Changes to a minibinder against the plasmid maintenance system killer protein

The binder covered a surface of the plasmid maintenance system killer protein from Pseudomonadota formed mainly by a helix and a neighbouring loop. The helix presented arginines, a lysine and a leucine, and the loop offered a nonpolar patch of valine and proline.

Target sequence: MIVSFADPETELIWSGRRSRKLPSDIQGVALRKLRLLNQARVLGDLRVPPGNRLEALRADRQGQHSIRINDQWRICFVWDDRGPINVEIVDYHG

Starting minibinder, 83 residues: QEPPLTELQKALKKNPAALREQMEIFVELARDEVENGEVTEKELREYKRVKVEFFRPIAPKKMKKELEKAFDEIEELIKRLSQ

In silico complex, binder last:
Amino acid sequence: MIVSFADPETELIWSGRRSRKLPSDIQGVALRKLRLLNQARVLGDLRVPPGNRLEALRADRQGQHSIRINDQWRICFVWDDRGPINVEIVDYHG
Amino acid sequence: QEPPLTELQKALKKNPAALREQMEIFVELARDEVENGEVTEKELREYKRVKVEFFRPIAPKKMKKELEKAFDEIEELIKRLSQ
């Protein structure tokens, strides 16, 4: 179960509201992937669907993981024993 | 051939509302991946195979028709990718 959000726009989408700051065309996918993230019991549950491209992040996001929304946007999070923390939709180029 | 259920399968088996939610979103996620160009035919076929193995052991009898319709929809998406 999602424990916390790092960003108010992500929390807004989770609540079922529209964000004016994020592209409108990613918000449905983002919510569906947040619902997937909320049900995950172990990190490996997030390897499916394959478009998630589950990845351990490096450098300035070391300690985080991500799943893809599309080729530009990702959901980043820290995997804690109780569930994902600091969940954030991020404009991520690579 | 009875592999043990994963922790997620066990949790969903005990929670019909959560199971139904996961049944609904796996089809929606497949559509998203096809529309966004995020998946190959091979990857989507593997996804279908994994979800068949995931849901069939835990779906109650009353949900089986709905589940098989969902698998058919994924098959139609696979066929679109193979053209």

All structures and binding outcomes here were computed, not measured. At the start, binder helix 2 lay along the target's Val29 to Gln39, helix 1 reached its Arg41, and helix 3 covered its Val48 to Pro50. Each variant was made from the reference, the best binder up to that point.

Changing isoleucine 25 to leucine and glutamate 33 to leucine gave a large predicted loss. Ile25 had rested against target Arg35 and Leu36, while Glu33 had formed a salt bridge with target Lys33 and a hydrogen bond to the Gly51 backbone. A leucine side chain can make neither bond, but the variant could not be placed reliably, leaving the cause uncertain.

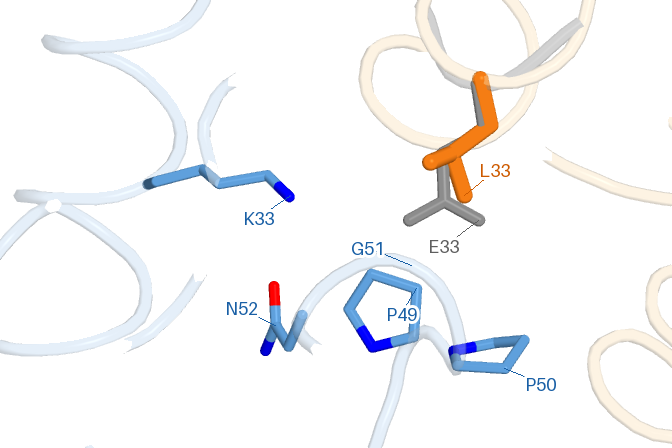
Glutamate 33 (gray) to leucine (orange), overlaid on the reference pose, with target Lys33, Pro49 and Gly51 in blue. In every panel, a dashed line is a polar contact in that particular model; only those that persist from model to model count as bonds in the text.

Glutamate 33 to histidine, with valine 39 to isoleucine, was predicted to be harmful. His33 hydrogen-bonded to target Lys33, but the salt bridge and the bond to Gly51 were gone, which may explain the loss. Val39 had grazed target Pro50, and Ile39 found no lasting contact.

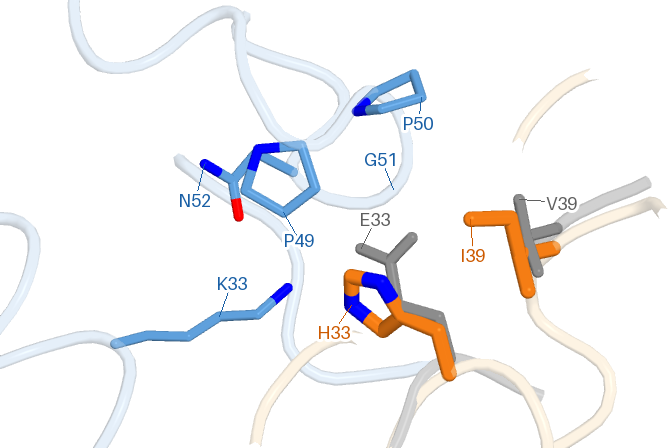
Glutamate 33 to histidine and valine 39 to isoleucine, with target Lys33, Pro50 and Gly51.

With glutamate 7 to aspartate, leucine 8 to isoleucine and glutamate 43 to glutamine, predicted affinity was far lower. Glu7 and Leu8 had both leaned on target Arg41, and Glu43 had paired with target Arg53. Glutamine lacks the charge for that pairing, though no dependable pose emerged to show which change mattered.

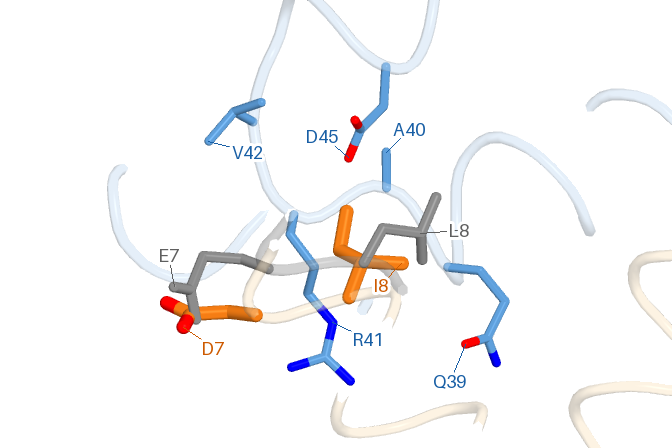
Leucine 8 to isoleucine and glutamate 7 to aspartate, overlaid on the reference pose beside target Gln39, Arg41 and Asp45.

Isoleucine 25 to histidine, aspartate 32 to glutamate and glutamate 38 to aspartate were together predicted to destabilize the complex greatly. Asp32 and Glu38 had formed salt bridges with target Arg32 and Arg68, respectively. The new binding mode was unclear, but the altered reach of the acids, or a polar ring beside target Leu36, may have fitted poorly.

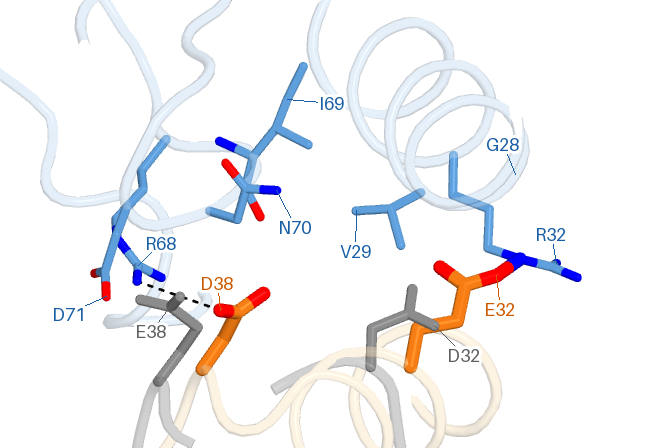
Glutamate 38 to aspartate and aspartate 32 to glutamate, with target Val29, Arg32 and Arg68.

Isoleucine 25 to leucine, paired with phenylalanine 71 to alanine, left predicted affinity about the same, and the variant was not kept. Leu25 added target Arg32 to its contacts with Arg35 and Leu36, while binder Glu43 lost its salt bridge. Position 71 lay outside the interface. Leu25 alone therefore seemed unlikely to explain the first variant's loss.

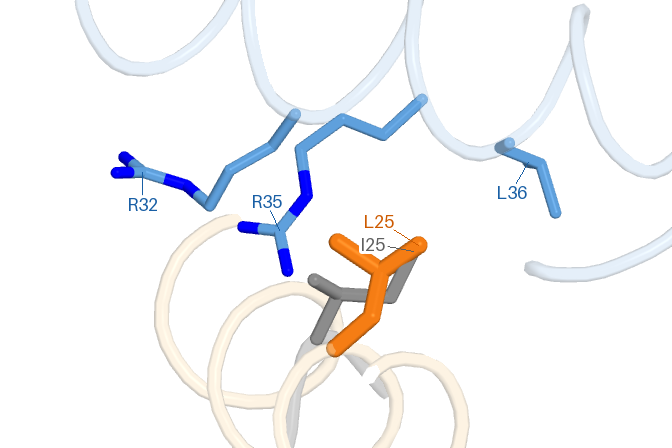
Isoleucine 25 to leucine, with target Arg32, Arg35 and Leu36.

Aspartate 32 to glutamate and tyrosine 47 to arginine brought a large predicted loss. Tyr47 had covered target Val48, Pro49 and Pro50, a nonpolar patch probably ill suited to a charged group. However, the variant's position was unresolved, and the longer acid at 32 could also have contributed.

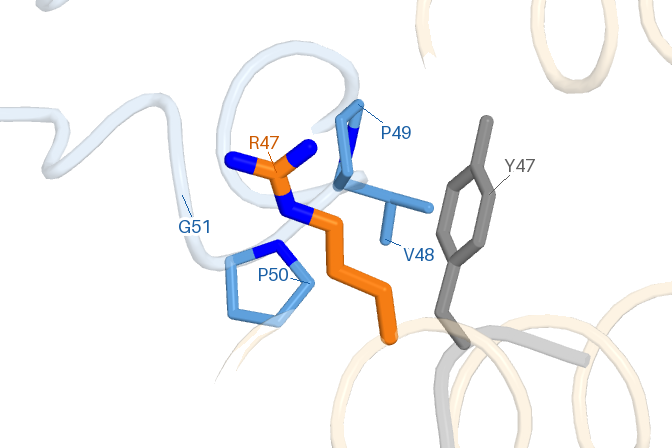
Tyrosine 47 to arginine, with target Val48, Pro49 and Pro50.

Proline 3 to arginine and threonine 40 to aspartate lowered predicted affinity. Neither loop position held the target steadily, before or after. Binder Ile25 lost its contact with target Leu36, but the contacts offered no direct explanation.

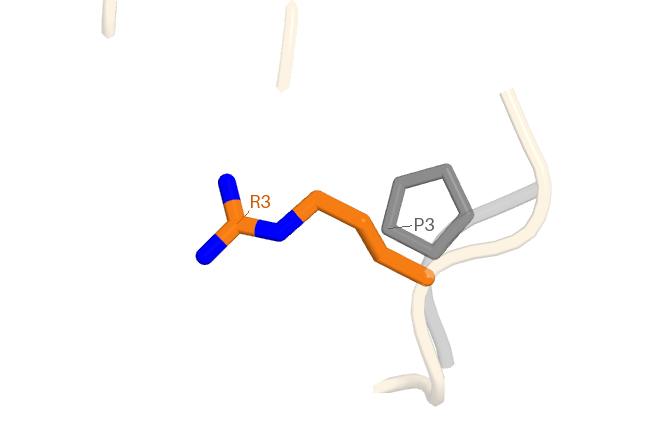
Proline 3 to arginine, with no target residue near enough to show.

Glutamine 22 to tyrosine, isoleucine 25 to leucine and valine 39 to isoleucine produced a large predicted gain, and this variant became the reference. Tyr22 only brushed target Leu36, whereas Gln22 had lain against Gln39. Leu25 again reached target Arg32, Ile39 settled on target Pro50, and binder Glu33 gained a hydrogen bond to the target's Asn52 backbone. Broader nonpolar packing may have helped, though Leu25 and Ile39 had each appeared before without a gain.

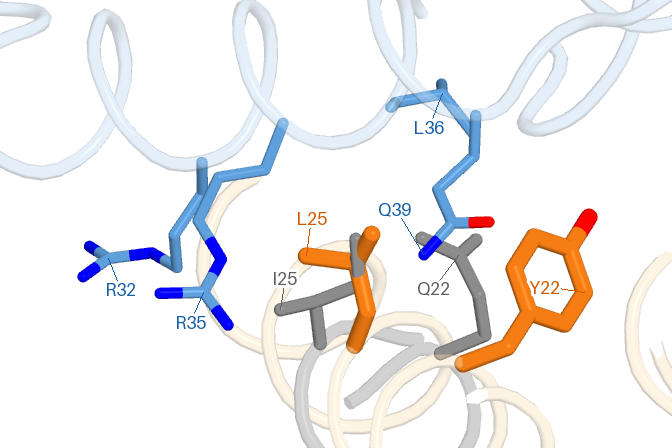
Isoleucine 25 to leucine and glutamine 22 to tyrosine, with target Arg32, Arg35, Leu36 and Gln39.

Glutamate 7 to aspartate and aspartate 32 to glutamate were predicted to be very harmful. Both positions kept their target partners, including the salt bridge to Arg32, yet polar links to target Asn52 and Arg53 disappeared elsewhere. Side-chain length may thus have affected how the binder sat, even with charge preserved.

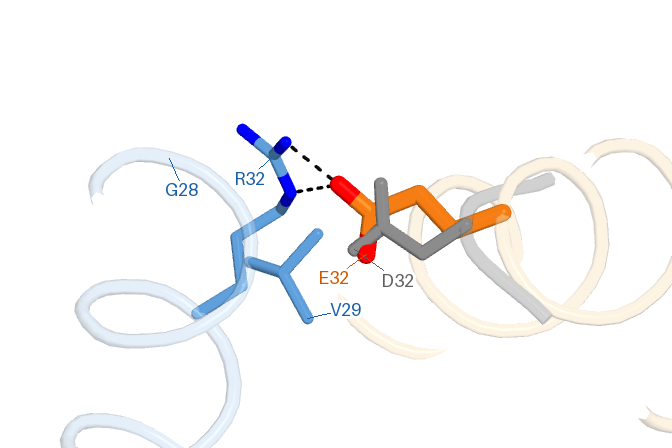
Aspartate 32 to glutamate, with target Gly28, Val29 and Arg32.

Glutamate 33 to leucine and lysine 51 to alanine were predicted to stabilize the complex, and both were carried forward. Position 33 traded its salt bridge and backbone hydrogen bonds for packing against target Val29, and position 51 lost a faint touch on target Val48. Binder Phe26 now met target Leu36 and Val48, suggesting a shift toward a more hydrophobic fit. Leu33 had earlier been part of a large loss, so its effect apparently depended on the surrounding sequence.

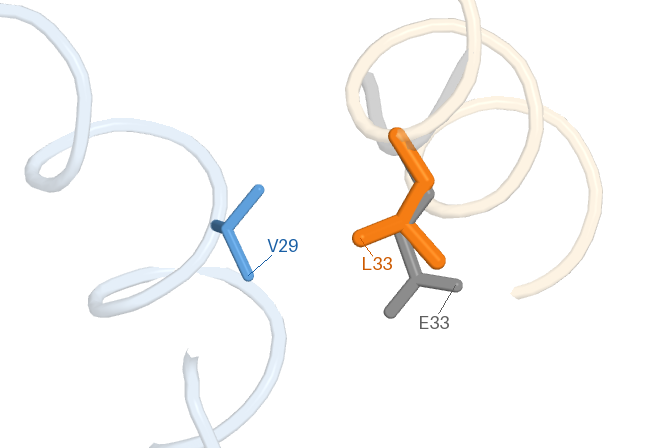
Glutamate 33 to leucine beside target Val29, with the old binder overlaid on the new pose.

After proline 57 to arginine and phenylalanine 71 to alanine, predicted affinity was higher, making this the reference. Neither position engaged the target in either form, but binder Phe54 gained contact with target Val48. Proline disrupts helical hydrogen bonding, so removing it may have let helix 3 sit better, although the two changes were not separated.

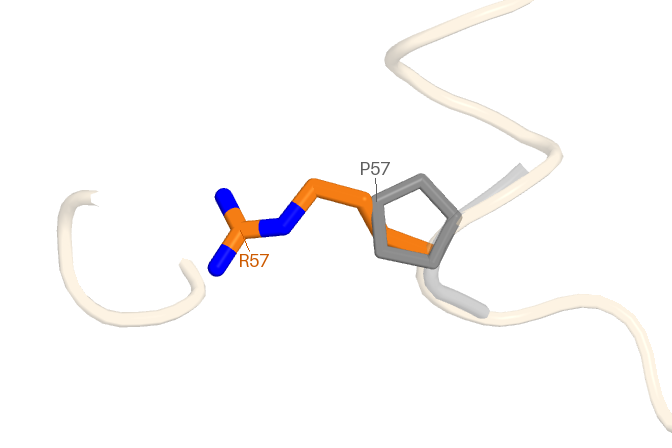
Proline 57 to arginine, with no target residue close enough to draw.

Glutamate 7 to glutamine, phenylalanine 26 to valine and tyrosine 47 to tryptophan led to a large predicted loss. Gln7 stayed on target Arg41, and Trp47 spread from target Pro49 onto Val48 and Pro50. Val26, however, lost the phenyl ring's hold on target Leu36, Val48 and Pro49, and binder Phe54 left Val48. The larger ring at 47 apparently did not compensate.

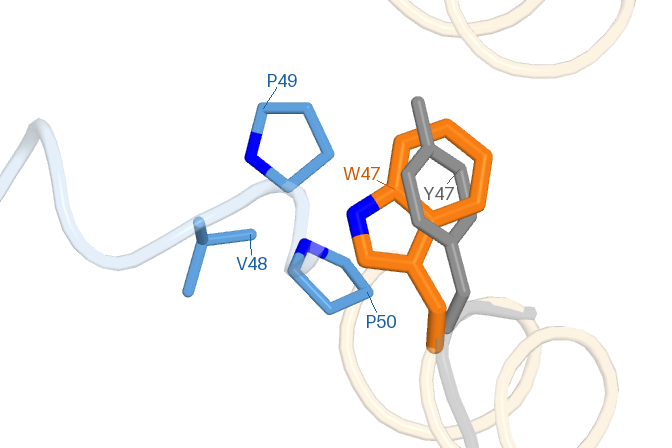
Tyrosine 47 to tryptophan beside target Val48, Pro49 and Pro50, with the old binder overlaid on the new pose.

Reverting tyrosine 22 to glutamine, leucine 25 to isoleucine and leucine 33 to glutamate was predicted to be harmful. These positions gave up packing on target Leu36, Arg32 and Val29, respectively. Gln22 hydrogen-bonded to target Gln39 and Glu33 paired with target Arg68, but those polar links seemed worth less than the contacts lost, which included binder Glu28's salt bridge to Arg32.

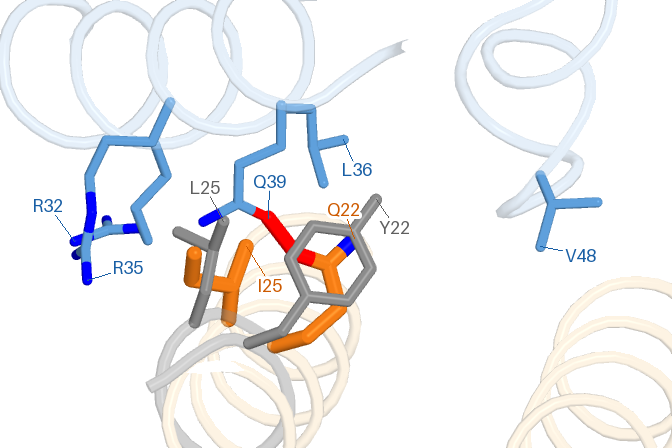
Leucine 25 to isoleucine and tyrosine 22 to glutamine, with target Arg32, Leu36 and Gln39.

Leucine 8 to arginine and glutamate 38 to glutamine sharply reduced predicted affinity. Leu8 had nestled among target Gln39, Arg41 and Asp45. Arg8 added hydrogen bonds but brought its positive charge close to Arg41, a likely source of repulsion. Gln38 stayed against target Asn70 and gained a hydrogen bond to it.

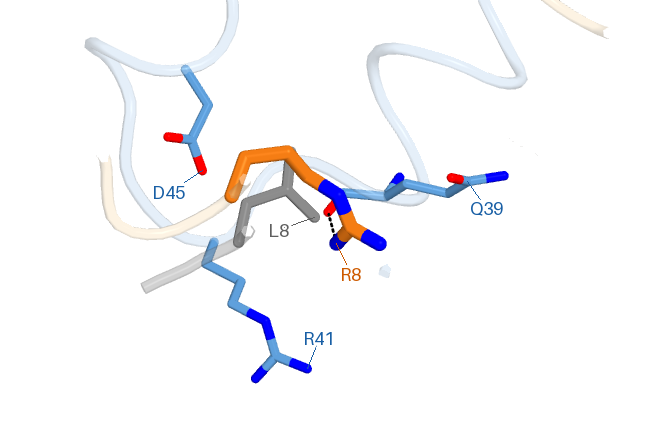
Leucine 8 to arginine, with target Gln39, Arg41 and Asp45.

Leucine 8 to lysine, leucine 25 to tyrosine and valine 50 to phenylalanine were predicted to destabilize the complex severely. Leu25 had fitted against the target helix, and Val50 against target Val48 and Pro50. Without a trustworthy pose, crowding by the rings and repulsion between Lys8 and target Arg41 remained only possibilities.

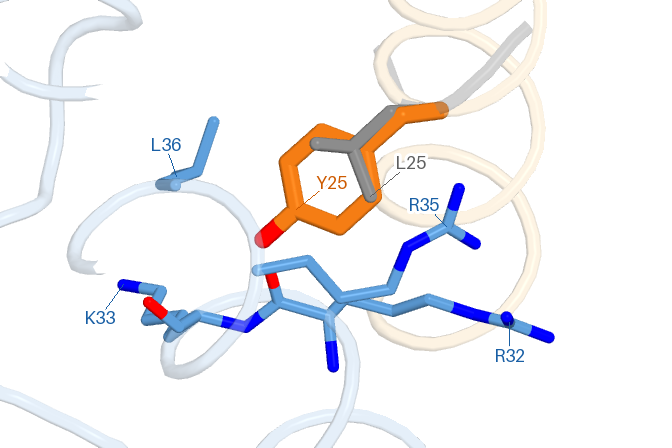
Leucine 25 to tyrosine, overlaid on the reference pose beside target Arg32, Arg35 and Leu36.

Glutamate 28 to aspartate and glutamate 46 to lysine were predicted to be harmless but no improvement, so the reference stood. Asp28 retained the salt bridge to target Arg32. Lys46 lay against target Pro50 as glutamate had, suggesting that this contact relied on the side chain's carbons more than its charge.

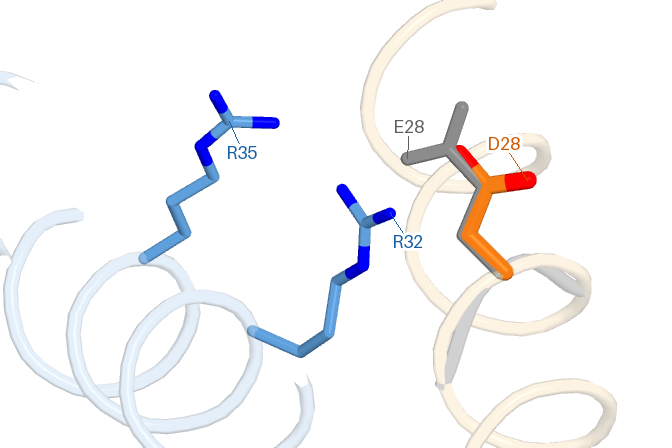
Glutamate 28 to aspartate, with target Arg32 and Arg35.

For glutamate 7 to tryptophan with leucine 29 to phenylalanine, the predicted loss was large. Glu7 had touched target Arg41, and Leu29 had sat against target Arg32 and Lys33. Either ring may have been too bulky, but the variant found no well-defined place on the target.

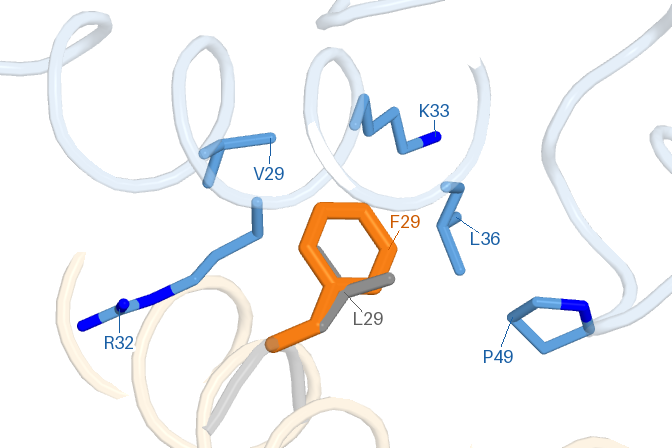
Leucine 29 to phenylalanine, overlaid on the reference pose beside target Arg32, Lys33 and Leu36.

Phenylalanine 26 to valine and aspartate 32 to glycine gave lower predicted affinity. Val26 again fell short of target Leu36, Val48 and Pro49. Gly32 lost the salt bridge to target Arg32 and merely skimmed Val29. Either loss could have been responsible, as could glycine's poor fit in a helix.

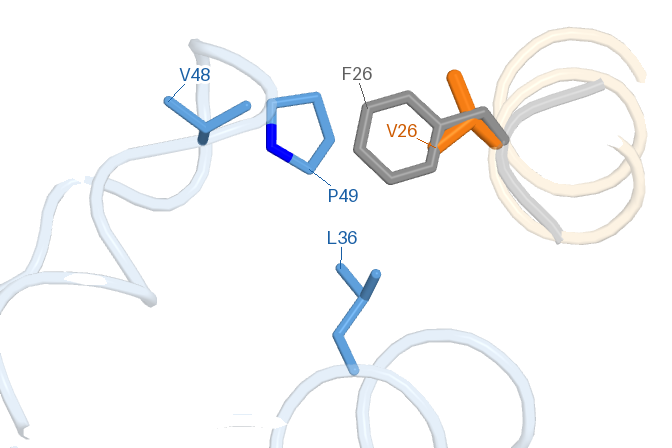
Phenylalanine 26 to valine, with target Leu36, Val48 and Pro49.

The best design overall carried Tyr22, Leu25, Leu33, Ile39, Ala51, Arg57 and Ala71. Its interface was modelled confidently, and its predicted affinity was far higher than at the start.

Final sequence: QEPPLTELQKALKKNPAALREYMELFVELARDLVENGEITEKELREYKRVAVEFFRRIAPKKMKKELEKAADEIEELIKRLSQ

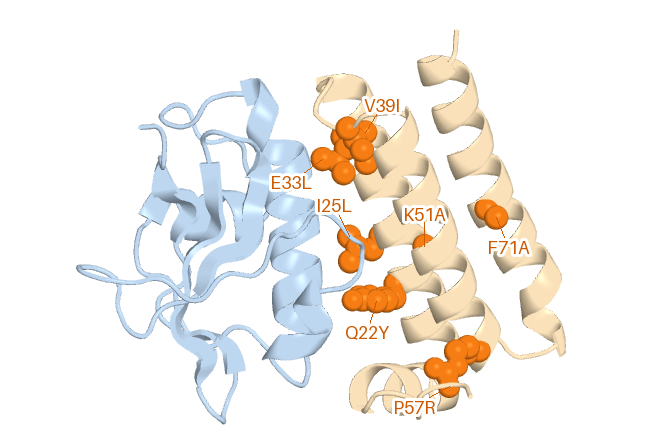
The final complex, with the target pale blue, the binder pale orange and the changed side chains as orange spheres.

The predictions favored a largely hydrophobic face on binder helix 2: leucines at 25, 29 and 33 along the target helix, Tyr22 against target Leu36 and Gln39, and Phe26 spanning target Leu36, Val48 and Pro49. Acids at binder positions 28 and 32 paired with target Arg32, with either length tolerated at 28 and aspartate apparently preferred at 32. Binder Leu8 sat beside target Arg41, while binder Tyr47, Val50 and Phe54 covered the nonpolar loop from a proline-free helix 3.

The predictions argued against positive charge at binder position 8, a small side chain at 26, glutamate or glycine at 32, rings at 25, 29 or 50, and replacing Tyr47. Each was tried only alongside other changes, so these cautions remained inferences.